# Editing a Minibinder Against Profilin

The target was profilin from Sauria.

Target sequence: MSGWAPYVETLLADGTCQDAAIVGYRDTPAVWAAAPGKTFANITAAEVSALVGKERGPLLVNGLTLGGLRCSVIRDSLLVEGEHSMDLRTKSAAGAPTFNITATITNKTIVLVMGKEGVHGGCVNKKCYEMANHLRRSQY

Starting binder sequence: DLLEEMLAVAGDDPEALAVYRRARRNFALFQGWAGLYPPEETRRVREQYLRVFREIVEEMRRRRRQ

The predicted pose of the binder on its target:
Amino acid sequence: MSGWAPYVETLLADGTCQDAAIVGYRDTPAVWAAAPGKTFANITAAEVSALVGKERGPLLVNGLTLGGLRCSVIRDSLLVEGEHSMDLRTKSAAGAPTFNITATITNKTIVLVMGKEGVHGGCVNKKCYEMANHLRRSQY
Amino acid sequence: DLLEEMLAVAGDDPEALAVYRRARRNFALFQGWAGLYPPEETRRVREQYLRVFREIVEEMRRRRRQ
């Protein structure tokens, strides 16, 4: 998806995030662009379907996976009109670092960003939200 | 309050207790973050957790009656 690669590059440009992706969730869910060799590049159609699924309760308790990586849901407003965002945190074995993730949804896409170790969730959220707003203004 | 009720209804059922422990941990994680968001959004997300917890308690009770 070469046309979407610049958006991923923009999300990663300031060095605060370690992974980013643009994902299509309609019809045939797929990763349109992602950081090469990172977790989000491995996101599956089933994971996308779970992320946008109508039943939100199980996500708050059981979490989900993204590219096979287990995540807890911190805040779920993904399908809430006017908010369109979700914050997650990766799970890890004892002692391994965990990272903050924000997902935002637009008419055609989901924008995902994962912060580096120690990067505050608010920073990750703002970056993701601003990109999604940009895409919405471009009719995506 | 709802987490205490959930624990009580779970009793000695290992699967129900696992659900309780996950719910408790996830809610604590949210509470540690709640000050980062506007109060109105924090309130709405807290209400979302409470609705989910109530649904879980009701399901546990239904299974005990079956």

Binding was never measured; every structure and outcome here is a computed prediction.

## E41T + R65A

Binder Glu41, in helix 3, formed a salt bridge with target Arg75 but also lay near the like-charged target Glu83. Arg65, at the end of that helix, had no lasting contact. E41T + R65A was a probable improvement in the model and became the running best.

Thr41 rested against target Glu83 and hydrogen bonded to it. Binder Tyr37 gained a hydrogen bond to target Arg75, although some bonds to the target backbone were lost. Relief of repulsion may have outweighed the lost salt bridge, but neither edit was tested alone.

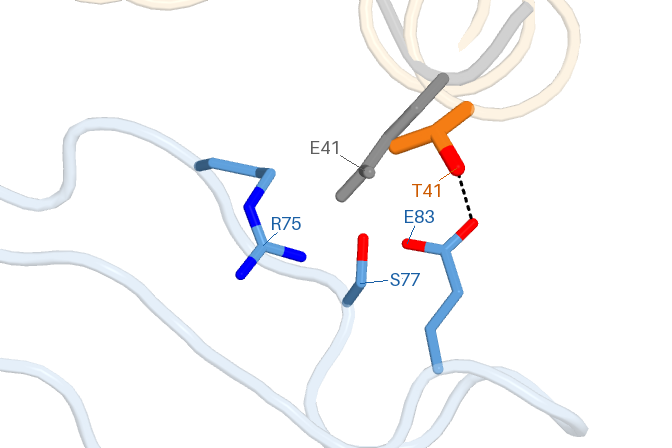
E41T, with the old side chain in gray, the new one in orange, and target Arg75, Ser77 and Glu83 in blue. Here and below, any dashes link polar atoms that lie close in one sampled model; the text goes by what most predictions agree on, which may be fewer bonds.

## N26A + Y49R

Binder Asn26, in helix 2, hydrogen bonded to the backbone of target Leu60. Binder Tyr49, in helix 3, lay against that leucine and bonded to the backbone of target Ile74. The prediction for N26A + Y49R was unfavorable, and the running best stood.

The model could not place this mutant reliably. Losing the amide, losing the aromatic ring, or both could have been responsible.

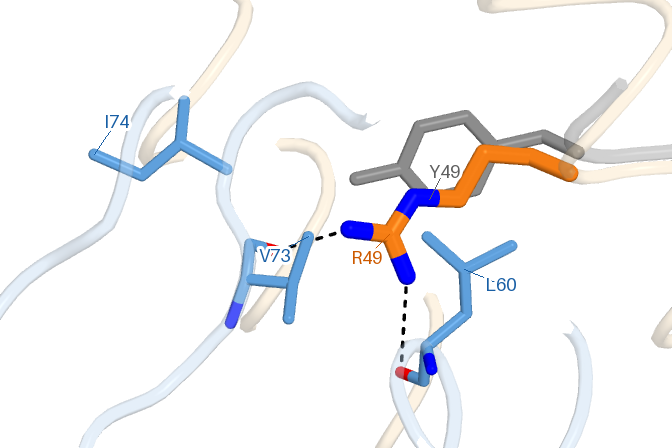
Y49R beside target Leu60, Val73 and Ile74.

## L36E

Binder Leu36, in helix 2, only grazed target His120 and Gly122. When L36E was compared with the running best, its predicted binding was judged better, and the edit was kept.

Glu36 itself merely brushed target His120. Binder Asn26 and Tyr49 regained backbone bonds to target Val61 and Val73, respectively, while some contacts with target Ile74 and Arg75 disappeared. Glutamate may suit this apparently exposed rim better than a hydrophobic leucine.

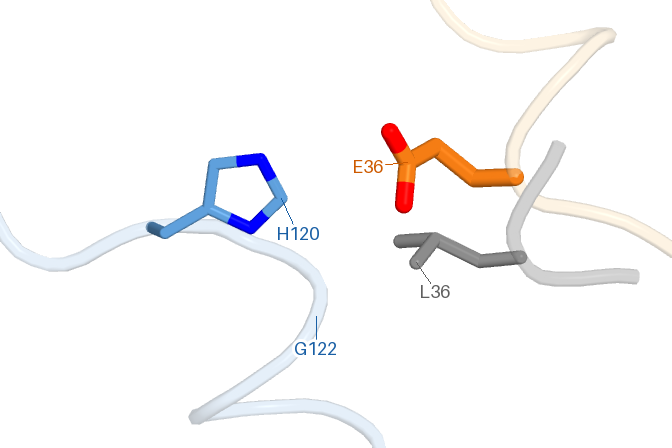
L36E with target His120 and Gly122.

## Y49I

Binder Tyr49 now bonded to the backbone of both target Val73 and Ile74 while resting on target Leu60. The Y49I mutant looked like a large step backward in the model and was discarded.

Ile49 held no steady contact, and binder Thr41 and Arg44 lost packing against the target. Isoleucine has neither the reach nor the hydroxyl of tyrosine, which suggests that hydrophobicity alone was insufficient here.

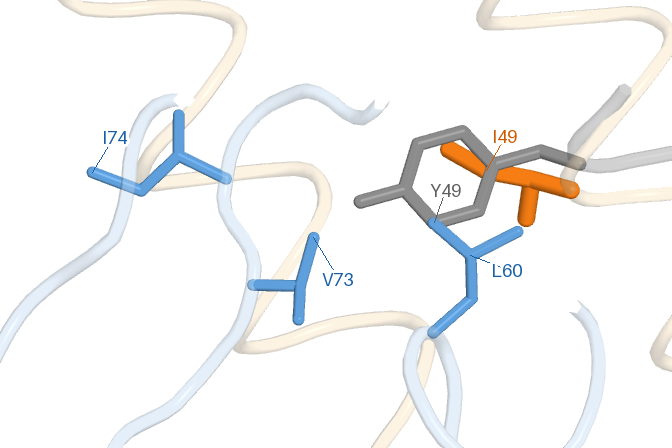
Y49I near target Leu60, Val73 and Ile74.

## W33F

Binder Trp33, in helix 2, spread across target Ile74, Asp87, Asn100 and Gly121. Given W33F, predicted binding stayed about level, and the running best retained tryptophan.

Phe33 packed against target Ile74 and Arg89, and binder Glu36 gained a hydrogen bond to target His120. The new contacts may have compensated for the smaller ring.

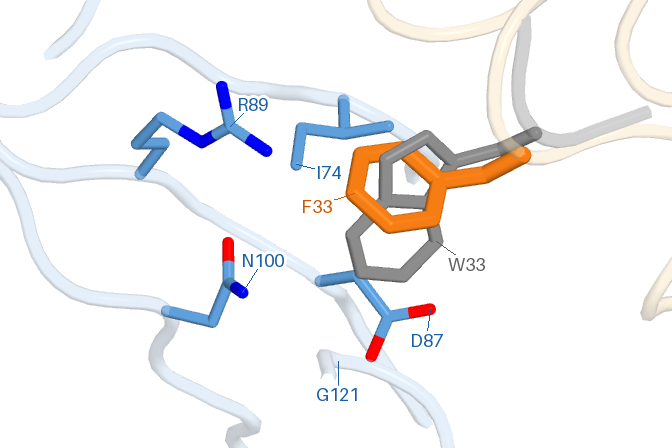
W33F among target Ile74, Asp87, Arg89, Asn100 and Gly121.

## I56V

Binder Ile56, in helix 3, leaned on target Val61. The model indicated that I56V strengthened the interface, and the edit was carried forward.

Val56, one carbon smaller, scarcely reached target Val61, and no other contact changed. The contacts did not explain the gain.

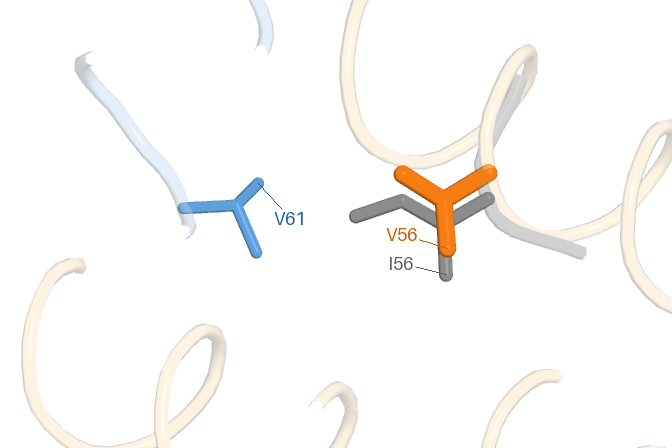
I56V opposite target Val61.

## R22S + T41K + R44W

Binder Arg22, in helix 2, hydrogen bonded to target Asn62, and binder Thr41 to target Glu83. Binder Arg44, in helix 3, formed a salt bridge with the same glutamate and also contacted target Ser77 and Val80. R22S + T41K + R44W was a probable impairment of modelled binding, and a severe one, so it was rejected.

No dependable binding arrangement emerged. All three edits replaced residues that made polar contacts, and their effects could not be separated.

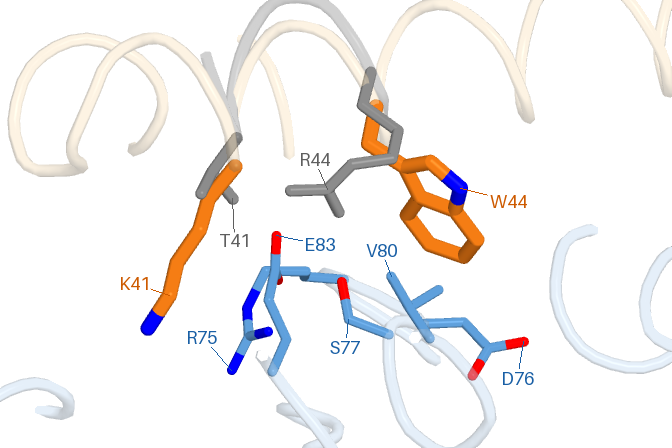
T41K + R44W laid onto the earlier design's pose, with target Arg75, Asp76, Ser77, Val80 and Glu83.

## D1S + R25E

Neither Asp1, at the binder's N terminus, nor Arg25, in its helix 2, touched the target consistently. D1S + R25E was computed to be favorable and became the running best.

Neither new side chain engaged the target, although binder Leu29 recovered its packing against target Ile74. The more negative binder may have better complemented target Arg75, Arg89 and Lys91 at a distance, but the contacts did not establish a cause.

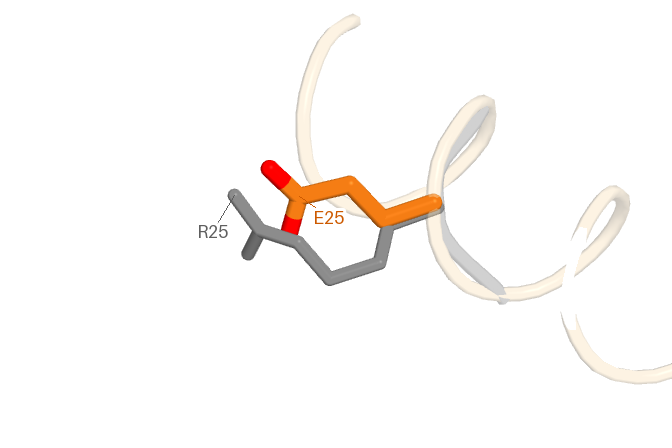
R25E, with no target residue near enough to be drawn.

## R44L

Binder Arg44 lay against target Val80 and paired with target Glu83. Set against the running best, R44L was judged far worse in predicted binding, and arginine stayed.

Leu44 found no stable partner. Shorter and uncharged, it could not form the salt bridge and apparently did not reach the valine either.

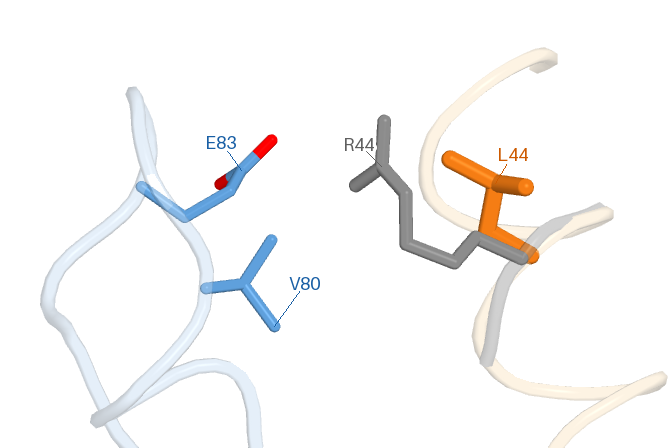
R44L with target Val80 and Glu83.

## V45E + Y49L

Binder Val45, in helix 3, packed against target Arg75, while binder Tyr49 engaged target Leu60, Val73 and Ile74. In the prediction, V45E + Y49L looked like a major setback, and it was not kept.

The binder shifted. Glu45 touched target Arg75 without forming a salt bridge, and Leu49 only skimmed target Leu60, making no backbone bonds. Binder Tyr37 lost its hold on target Arg75 and Asp87. The earlier Y49I result made tyrosine loss a plausible cause, though V45E may have contributed.

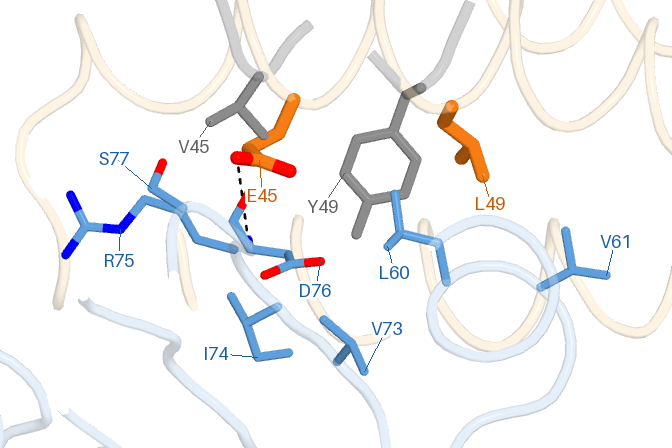
V45E + Y49L with target Leu60, Val61 and the stretch from Val73 to Ser77.

## F30Y

Binder Phe30, in helix 2, sat against target Ile74. With F30Y, expected binding dropped sharply, so phenylalanine remained.

Tyr30 still packed against the same isoleucine, leaving the loss unexplained by contacts. One possibility is that the added hydroxyl became buried without a hydrogen bonding partner.

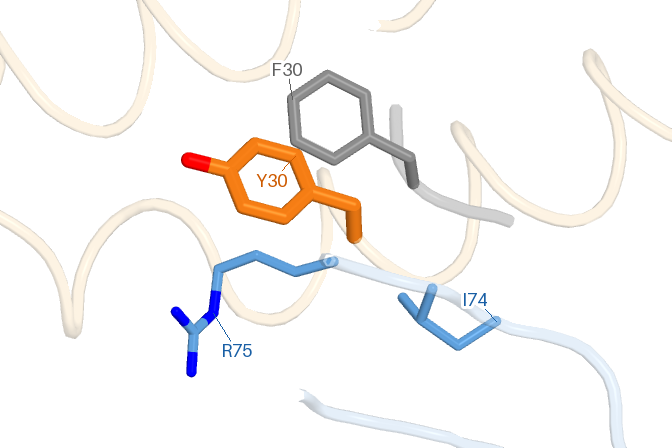
F30Y beside target Ile74 and Arg75.

## F30L + V52A

Binder Phe30 contacted target Ile74, and binder Val52, in helix 3, covered target Gly57 and Leu60. According to the model, F30L + V52A weakened the interface, and the pair was set aside.

Ala52 preserved both contacts, but Leu30 lost touch with the target and the binder moved. Its Glu36 gained a salt bridge to target Arg89, while its Leu29, Trp33 and Tyr37 each lost some packing. The Phe30 ring may have helped seat helix 2, although this pair did not isolate its role.

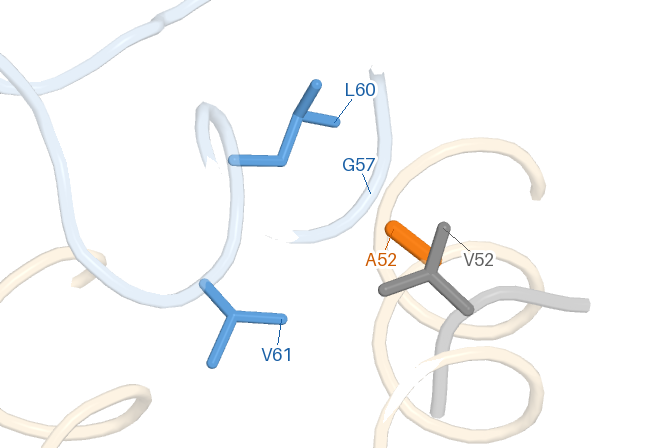
V52A with target Gly57, Leu60 and Val61.

## V19T + Q31E + V52A

In binder helix 2, Val19 lightly touched target Val61 and Gln31 had no regular partner. Binder Val52 still covered target Gly57 and Leu60. V19T + Q31E + V52A was a probable improvement in modelled binding and became the running best.

Thr19 stayed at the edge of contact, Glu31 made no lasting contact, and Ala52 packed only against target Gly57. Binder Phe53 and Val56 now settled against target Val61. The small alanine may have let helix 3 approach more closely, but no single edit could be credited.

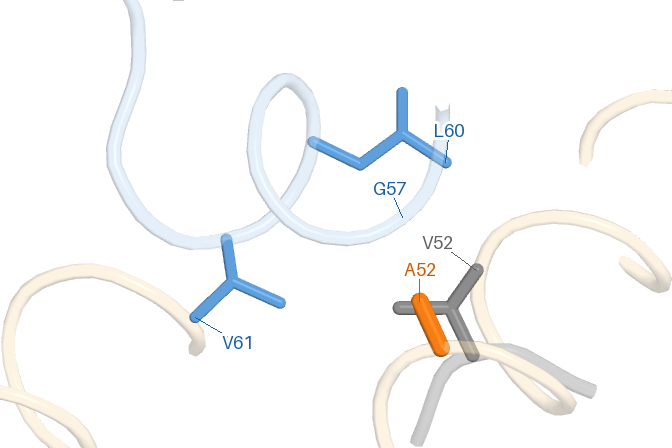
V52A facing target Gly57, Leu60 and Val61.

## N26R

Binder Asn26 hydrogen bonded to target Ser72 and to the backbone of target Leu60 and Val61. N26R was predicted to be strongly unfavorable and was rejected.

Arg26 made extensive contacts with target Val61, Asn62 and Ser72. However, it gave up the bond to target Leu60 and brought positive charge near target Lys91, while binder Arg44 lost target Val80. Repulsion and bulk probably outweighed the added packing.

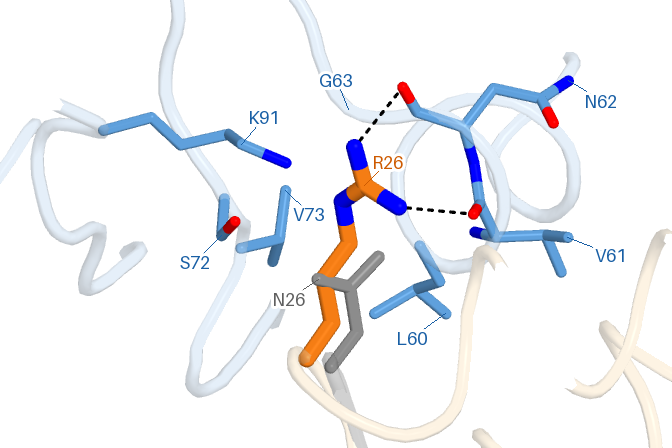
N26R among target Leu60, Val61, Asn62, Ser72 and Lys91.

## Q48K

Binder Gln48, in helix 3, rested on target Leu60 and bonded to the backbone of target Asp76. The computed binding of Q48K was judged far worse than that of the running best, which kept glutamine.

Lys48 retained the backbone bond but not the leucine contact, and binder Arg44 again lost target Val80, despite some packing gained along helix 2. The lost packing, perhaps with added positive charge near target Arg56, may account for the decline.

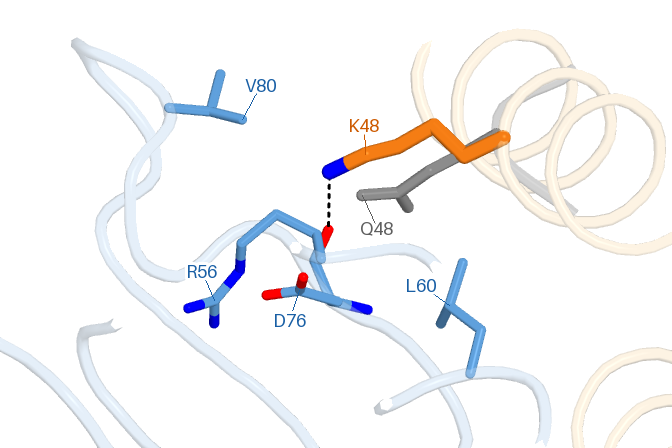
Q48K with target Arg56, Leu60, Asp76 and Val80.

## F30L + Y49R + V56L

Binder Phe30 touched target Ile74, binder Tyr49 engaged target Leu60 and the backbone of target Val73 and Ile74, and binder Val56 met target Val61. F30L + Y49R + V56L looked like a long step backward in the model and was discarded.

Arg49 preserved the backbone bonds but packed against target Ile74 instead of Leu60. Leu30 hardly reached the target, while Leu56 added target Pro58. Binder Asn26 and Thr41 lost hydrogen bonds. The edits were not separable, but backbone bonding from position 49 evidently did not suffice to rescue them.

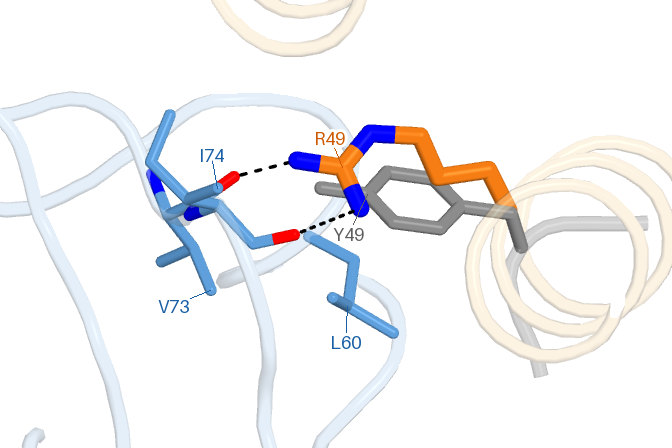
Y49R alongside target Leu60, Val73 and Ile74.

## D1S + V19T + R25E + Q31E + L36E + E41T + V52A + I56V + R65A

The overall best design carried these edits. It was predicted to bind far better than the starting binder, with a confidently modelled interface.

Final binder sequence: SLLEEMLAVAGDDPEALATYRRARENFALFEGWAGEYPPETTRRVREQYLRAFREVVEEMRRRRAQ

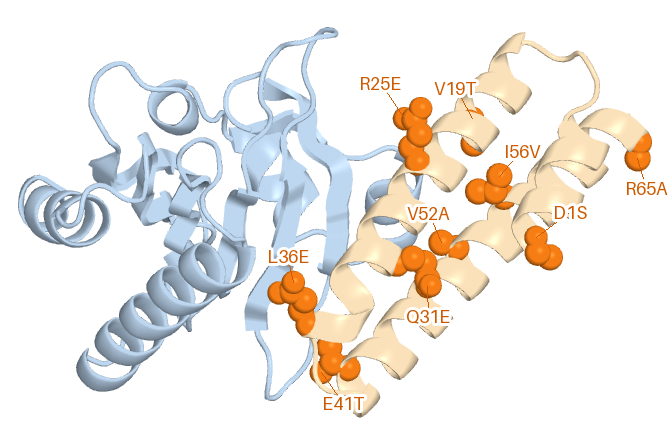
The final complex, with the target in pale blue, the binder in pale orange, and side chains that differ from the start as orange spheres.

Against this profilin, the predictions favored an aromatic core around target Leu60 and Ile74. Binder position 49 was best served by tyrosine, which combined packing with backbone hydrogen bonds, and position 30 by phenylalanine. Position 33 accepted tryptophan or phenylalanine. Binder Tyr37, in a loop, and Val45 covered target Arg75, though neither was tested alone.

Around that core, the predictions favored specific polar residues on the binder: neutral amides at 26 and 48 to bond with the target backbone, and arginine at 44 to pair with target Glu83. They also favored glutamate at 36 and valine at 56. Threonine at 41, alanine at 52 and surface glutamates at 25 and 31 were supported only in combination with other edits.

The binder changes to avoid, by these predictions, were aliphatic residues at 49, an added hydroxyl at 30, loss of the salt bridge from 44, and positive side chains at 26 or 48.